# Interface edits in an antibody Fv designed against a DUF427 protein

The target was a DUF427 domain-containing protein with the sequence: MPKAIWNGAVLAESDKCEIVENNYYFPPDAIKREFFKDSSTHTTCGWKGVASYYSVEVDGQVNKDAAWYYPTPKDAAKNIAGYIAFWKGVKVEA

The binding site, a patch of strands and loops, was engaged by an antibody Fv that began as: VH: EVQLVESGGGLVQPGGSLRLSCAASGFTVYTSWIHWVRQAPGKGLEWVARINPRLSDIRYADSVKGRFTISADTSKNTAYLQMNSLRAEDTAVYYCAKNSKDTGGIFADVWGQGTLVTVSS VL: DIQMTQSPSSLSASVGDRVTITCRASQDILYNNANYLAWYQQKPGKAPKLLIYWADDLQSGVPSRFSGSGSGTDFTLTISSLQPEDFATYYCQQVLEDPYTFGQGTKVEIK

The predicted pose of the binder on its target:
Amino acid sequence: MPKAIWNGAVLAESDKCEIVENNYYFPPDAIKREFFKDSSTHTTCGWKGVASYYSVEVDGQVNKDAAWYYPTPKDAAKNIAGYIAFWKGVKVEA
Amino acid sequence: EVQLVESGGGLVQPGGSLRLSCAASGFTVYTSWIHWVRQAPGKGLEWVARINPRLSDIRYADSVKGRFTISADTSKNTAYLQMNSLRAEDTAVYYCAKNSKDTGGIFADVWGQGTLVTVSS
Amino acid sequence: DIQMTQSPSSLSASVGDRVTITCRASQDILYNNANYLAWYQQKPGKAPKLLIYWADDLQSGVPSRFSGSGSGTDFTLTISSLQPEDFATYYCQQVLEDPYTFGQGTKVEIK
């Protein structure tokens, strides 16, 4: 079962991830919300749309913008609408 | 103010032992990634060991494995490097460093000023 | 182990010059769209100072004349207009997997 792990905490766990461009996108109900903080960071992907970000906080440690998601993706990426992917130190175990 | 202070360096004969201390202030060692990095005179930087006490995560460079032990005393907010069976090639300034929480907990942004260990007959 | 090779090992430059230093990893250090590379500055008798992390993110308090670039195995530190306080030795480091190896260093000296 895929898991996203950072600083000893399981941030997300699901058998229902979508895999896009070799990234595991976790369903919104699979994340442990207590570890996630809103971020004002946005980036644009040409075919997926505008990505929004969360920072991750575990035991007072913050990993800024370590998670991204597409709240309103373009049509080609509608299968990952609201799904969360991870980078920058977050380990994803398949 | 976040600060690390190393101590315990000195002159020791080959085969001898020393214990280095890394006293921390302004943050909690228990939940932190602490590293030892050394620098031989006139040479570059060499990573030696890491610890995260909360996670019980400890790793060593092959050059020191079996001879050095990294540890922490969380009640004293201090990390240690026990160095046994010392060799001439262990002569270096030893730095302790901690990973930045603002850089994902991966990159060391706070360093002590170092303590010199000289291993010589 | 991942070996880090810097080039050049030393250079001489004047205040105001644009300086570039390269770092090559023996293996790909890109994982999940992030490069596990740092750059440090070290002055004689001082501890290293973090400049750049994730290959191109500038550490707080570091002047904007410093920048990082590259991905995968080839990375560059650039100083856009060298200042007197920038004469130092620079190290890259990979932090993808232990041992967390450093490059051999690049000494930047006054011409």

The site comprised target residues Trp6 to Gly8, Asn23, Asp59 to Lys64, Trp68 and Phe86 to Val92. All structures were modelled, and every binding effect is a prediction rather than a measurement. Binder residues carry the prefix H: (heavy) or L: (light), target residues have none, and numbering is sequential along each chain.

Initially, the heavy chain met Trp6 to Gly8, Asp59 and Gln61, while the light chain met Asn23 and the stretch from Lys88 to Val92. Each mutant was made from, and compared with, the best design so far, termed the incumbent.

## CDR-H2 and the other heavy-chain loops

With H:L55H, affinity was predicted to fall. In CDR-H2, H:Leu55 had rested against the Asn7 and Gly8 loop, and the mutant could not be placed reliably on the target. A polar imidazole may have suited this surface less well than an aliphatic side chain.

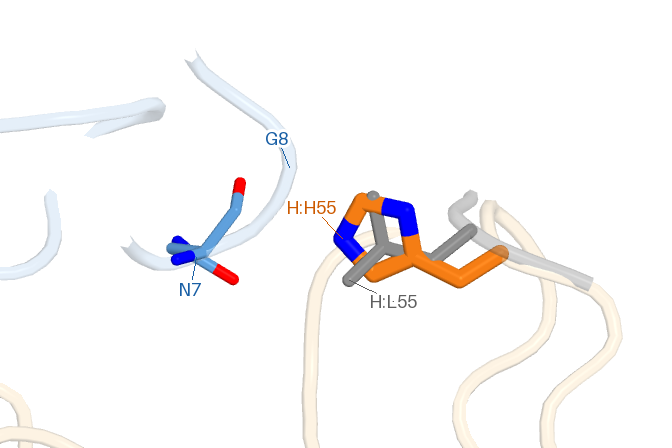
H:L55H beside Asn7 and Gly8, with the old side chain in gray, the new one in orange and target residues in blue. These views use one predicted model apiece and draw its polar contacts as dashes; the text counts only contacts that most of the models share.

The H:S100G mutant showed improved predicted binding and became the incumbent. Neither residue at this CDR-H3 position made a persistent target contact, so the contacts did not explain the gain. Glycine permits backbone angles unfavorable to serine and may have eased the loop's conformation.

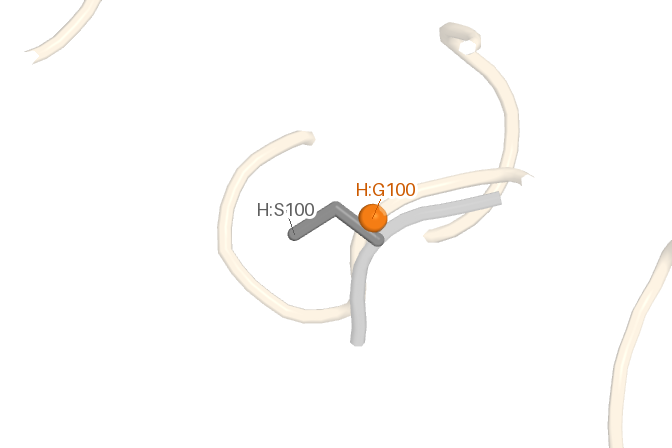
H:S100G, with no target residue near enough to draw.

Predicted affinity for H:T31S with H:L55Y was severely compromised. H:Thr31 in CDR-H1 had grazed Gln61, and H:Leu55 had lain against Asn7 and Gly8. No dependable pose emerged. The bulky tyrosine may have fitted poorly, but its effect could not be separated from that of the serine.

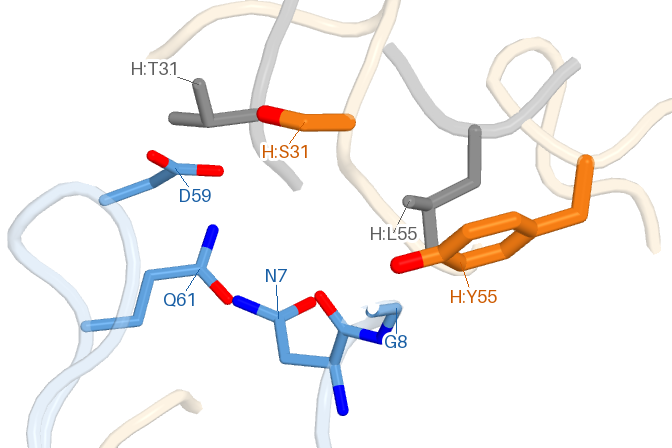
H:T31S and H:L55Y with Asn7, Gly8, Asp59 and Gln61.

Retested in the H:S100G background, H:L55H gave poorer predicted binding. Histidine only brushed Asn7 and Gly8, where leucine had packed. Hydrogen bonds from H:Arg54 to Asn7 and from L:Tyr31 to the Val92 backbone disappeared, as did the packing of L:Asn32 on Trp87. A new backbone hydrogen bond between H:Lys101 and Val62 apparently did not compensate.

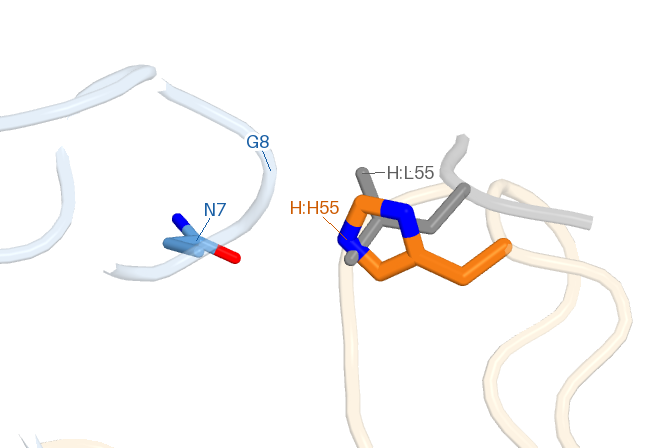
H:L55H with Asn7 and Gly8.

## The light-chain contacts and CDR-H3

When the binder carried L:Y36L, its predicted affinity fell sharply. L:Tyr36 in CDR-L1 had both packed against Gly89 and hydrogen-bonded to its backbone, and the mutant's placement was uncertain. Glycine leaves its backbone accessible to a flat ring and a hydroxyl, neither of which leucine offers.

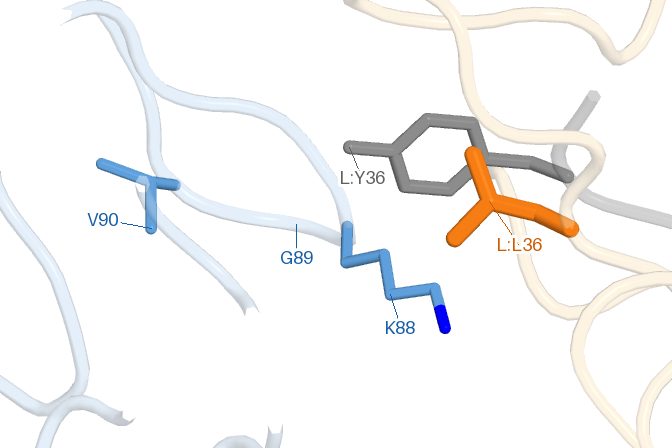
L:Y36L with Lys88, Gly89 and Val90.

The H:I106F mutant showed improved modelled binding, and the edit was carried forward with H:S100G. This CDR-H3 position had no lasting target contact before or after. Elsewhere, H:Trp33 replaced H:Arg54 as the hydrogen-bond partner of Asn7. The larger ring may have adjusted packing within the binder, which would make the benefit indirect.

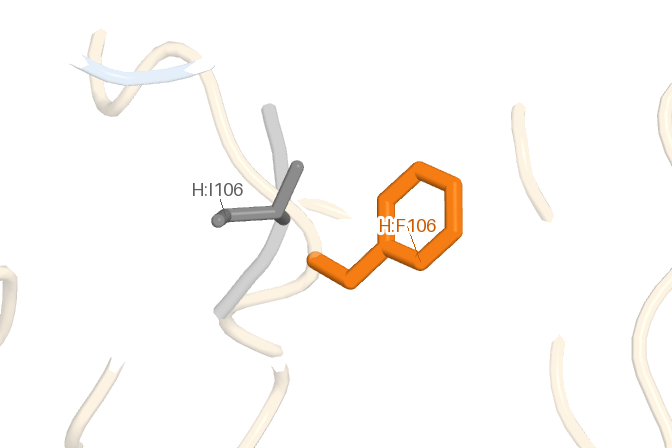
H:I106F, with no target residue within drawing range.

Computed affinity for L:D57Q was heavily compromised. L:Asp57 in CDR-L2 had formed a salt bridge with Lys88, and the mutant had no well-defined binding mode. Glutamine can hydrogen-bond but is neutral, which suggested that the negative charge mattered.

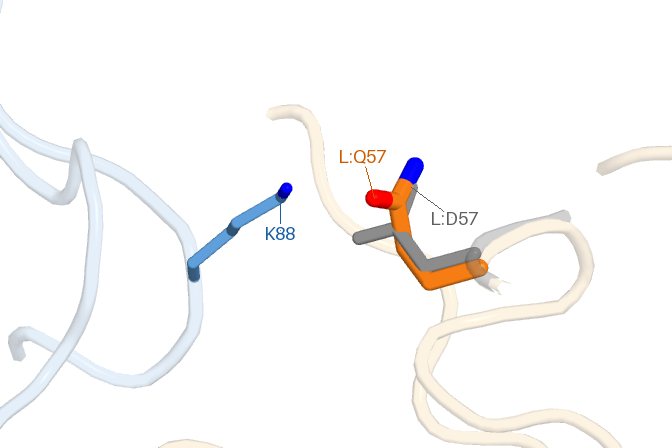
L:D57Q with Lys88.

The mutant combining H:G104A and L:N32D had far poorer predicted binding. The H:Gly104 backbone had hydrogen-bonded to Trp6, while L:Asn32 had lightly touched Phe86, Trp87, Val90 and Val92. The new complex could not be modelled with confidence. An added methyl could have crowded CDR-H3, or a carboxylate could have been costly beside nonpolar residues.

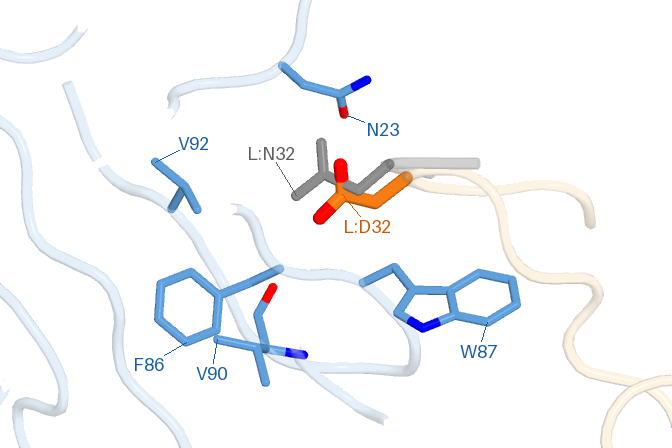
L:N32D with Asn23, Phe86, Trp87, Val90 and Val92.

With L:Y36D, affinity was expected to drop steeply. Aspartate kept neither the packing nor the hydrogen bond of tyrosine at Gly89, probably because it was too short. L:Asn32 gained a hydrogen bond to the Val90 backbone, which seemed an inadequate replacement.

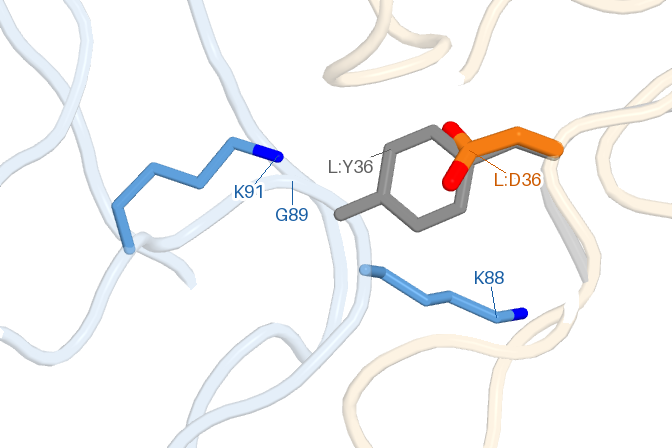
L:Y36D with Lys88, Gly89 and Lys91.

The L:Y36Q mutant showed greatly reduced predicted binding. Glutamine could in principle have preserved the hydrogen bond to Gly89, yet no reliable pose was found. Together, the aliphatic, acidic and amide replacements suggested that this position depended on tyrosine's combination of reach, aromatic surface and hydroxyl.

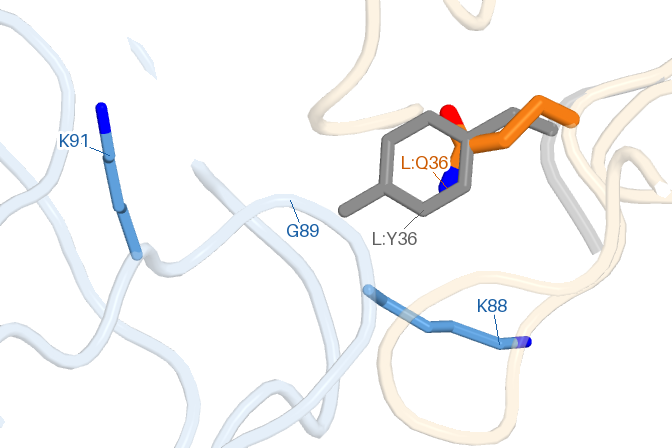
L:Y36Q with Lys88, Gly89 and Lys91.

Modelled affinity for H:D102H with L:W54H was severely compromised. H:Asp102 had made only marginal contact with Val62 and Lys64, whereas L:Trp54 in CDR-L2 had lain against Lys88 and Gly89. The mutant's orientation was unresolved. Loss of the broad indole surface was a plausible cause, although neither edit was tested alone.

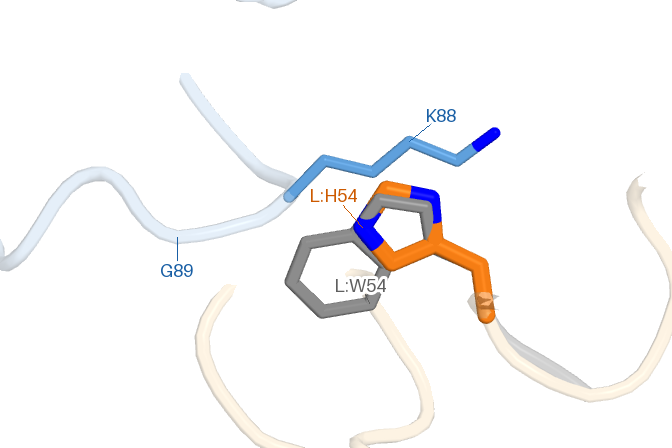
L:W54H, laid onto the earlier design's pose, with Lys88 and Gly89.

## The Val62 strand and the heavy-chain loops

The mutant pairing H:S32T with H:D102Y had better predicted binding and became the incumbent. In CDR-H1, threonine skimmed Gln61 just as serine had. In CDR-H3, H:Tyr102 packed against Val62 and Lys64, which aspartate had scarcely reached. An aromatic ring can cover both a valine and the aliphatic stem of a lysine, but this comparison did not isolate either edit.

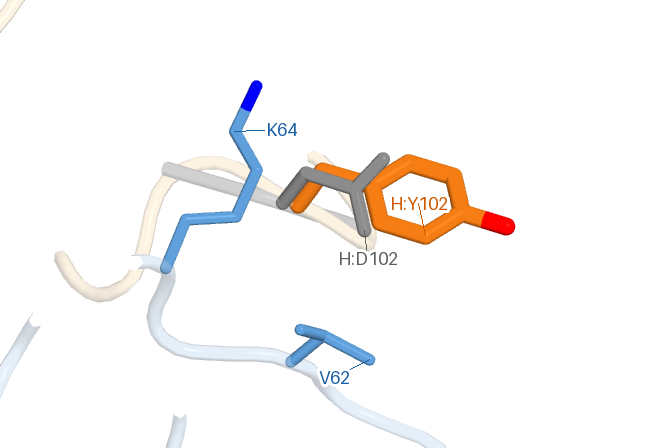
H:D102Y with Val62 and Lys64.

When the binder carried H:K101Y and H:G104F, its computed affinity fell substantially. H:Tyr101 packed against Val62, and H:Phe104 against Trp6 and Gly89. These contacts displaced the backbone hydrogen bonds from H:Lys101 to Val62 and from H:Gly104 to Trp6. The rings may have prevented the close main-chain approach that those bonds required. H:Thr31 also lost its packing on Asp59.

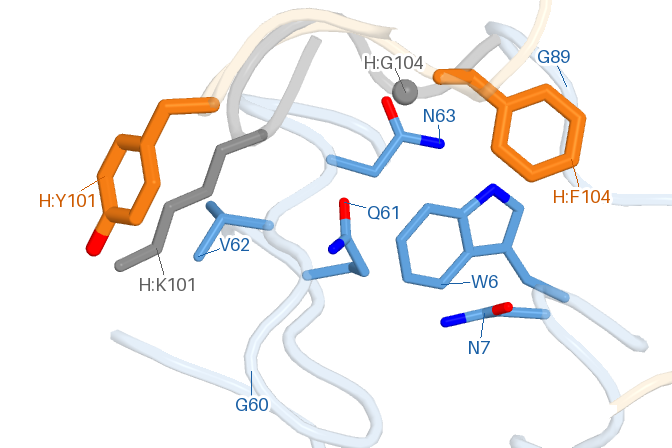
H:K101Y and H:G104F with Trp6, Asn7, Gly60 to Asn63 and Gly89.

The H:S56G mutant showed essentially unchanged predicted binding and was not retained. Neither serine nor glycine engaged the target consistently, so this CDR-H2 side chain appeared to contribute little.

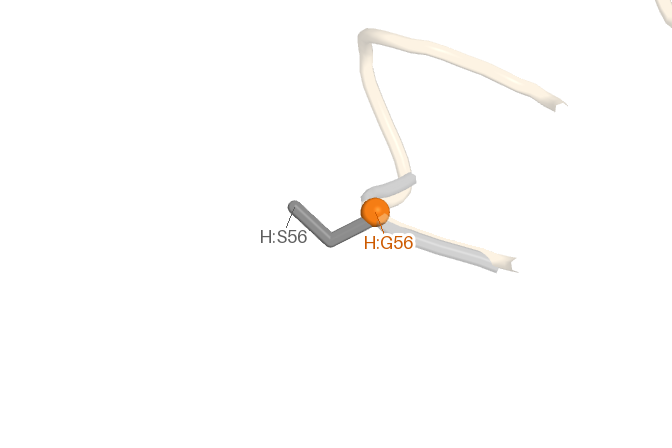
H:S56G, with no target residue near enough to show.

Predicted affinity for H:T103S was compromised. Both residues made only glancing contact with Val62 and Asn63, leaving the decline unexplained. The branched threonine may have helped hold CDR-H3 in shape.

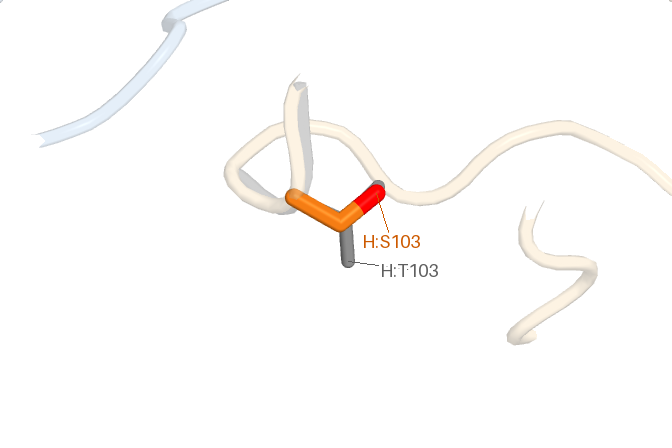
Close-up of H:T103S, with no target residue drawn.

The H:A108P mutant had much poorer modelled binding. Neither residue held a target contact, but H:Tyr102 lost its packing on Lys64 while H:Phe106 came to rest against Gly89. Proline restricts the backbone and lacks an amide hydrogen, so it may have distorted CDR-H3 from near its base.

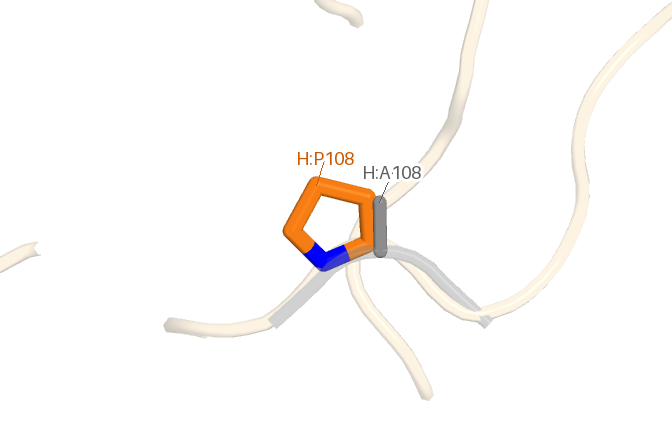
H:A108P, with no target residue close enough to appear.

With H:Y102Q, affinity was predicted to fall sharply. Glutamine merely grazed Val62 and Lys64, and L:Asn32 exchanged its hydrogen bond to the Phe86 backbone for packing on Trp87. Because H:Thr32 remained, this mutant isolated the value of H:Tyr102 and supported the inference that its ring packing mattered.

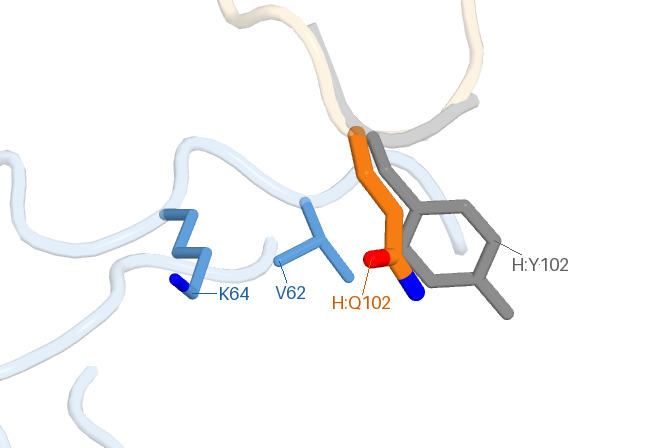
H:Y102Q with Val62 and Lys64.

## The Gly8 and Lys88 loops

The mutant bearing H:L55P and L:D57R showed strongly reduced predicted binding. In the incumbent, H:Leu55 had packed against Gly8 and L:Asp57 had paired with Lys88. The mutant yielded no trustworthy pose. Arginine may have repelled the lysine, and proline may have bent CDR-H2, but their contributions were not separable.

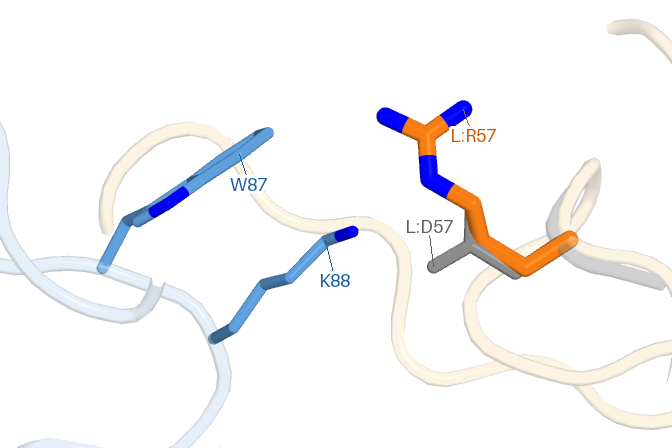
L:D57R, superimposed on the earlier design's pose, with Trp87 and Lys88.

## The whole interface

The best design carried H:S32T, H:S100G, H:D102Y and H:I106F, with the light chain unchanged. It was predicted to bind far better than the starting Fv, and its interface was modelled with confidence.

Final sequence: VH: EVQLVESGGGLVQPGGSLRLSCAASGFTVYTTWIHWVRQAPGKGLEWVARINPRLSDIRYADSVKGRFTISADTSKNTAYLQMNSLRAEDTAVYYCAKNGKYTGGFFADVWGQGTLVTVSS VL: DIQMTQSPSSLSASVGDRVTITCRASQDILYNNANYLAWYQQKPGKAPKLLIYWADDLQSGVPSRFSGSGSGTDFTLTISSLQPEDFATYYCQQVLEDPYTFGQGTKVEIK

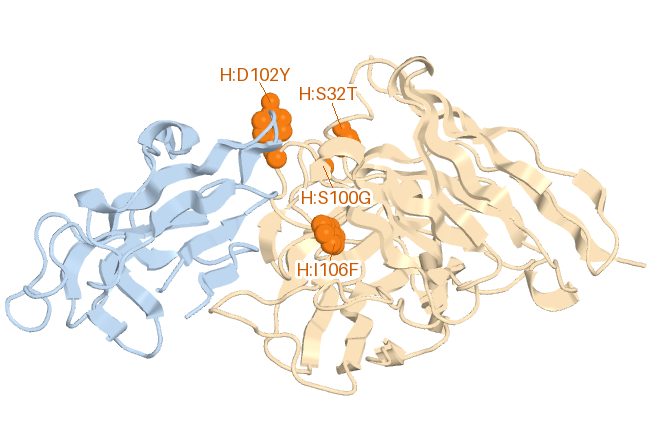
The final complex, with the target in pale blue, the binder in pale orange and side chains that differ from the start as orange spheres.

At Lys88 and Gly89, the predictions favored an acid at L:Asp57, a hydroxyl-bearing ring at L:Tyr36 and, less certainly, a broad aromatic at L:Trp54. Around Val62, they favored an aromatic at H:Tyr102, threonine over serine at H:Thr103, and backbone pairing through H:Lys101. Near Trp6 and Gly8, the preferred residues were the small H:Gly104 and the aliphatic H:Leu55, although H:Gly104 and H:Lys101 were altered only in paired edits.

The modelled interface also included H:Arg54 in a salt bridge with Asp59, packing by H:Thr31 on Asp59 and L:Ala34 on Lys88, and hydrogen bonds from H:Trp33 to Asn7, L:Asn32 to the Phe86 backbone and L:Asn33 to Asn23. None of these was tested individually. H:Gly100 and H:Phe106 were favored without persistent target contact, probably through their effect on loop shape.

The predictions argued against removing the negative charge opposite Lys88, replacing the contacting aromatics with smaller side chains, and substituting histidine for H:Leu55. In CDR-H3, they disfavored proline near the base and, on the evidence of paired edits, added bulk where the backbone bonded to the target.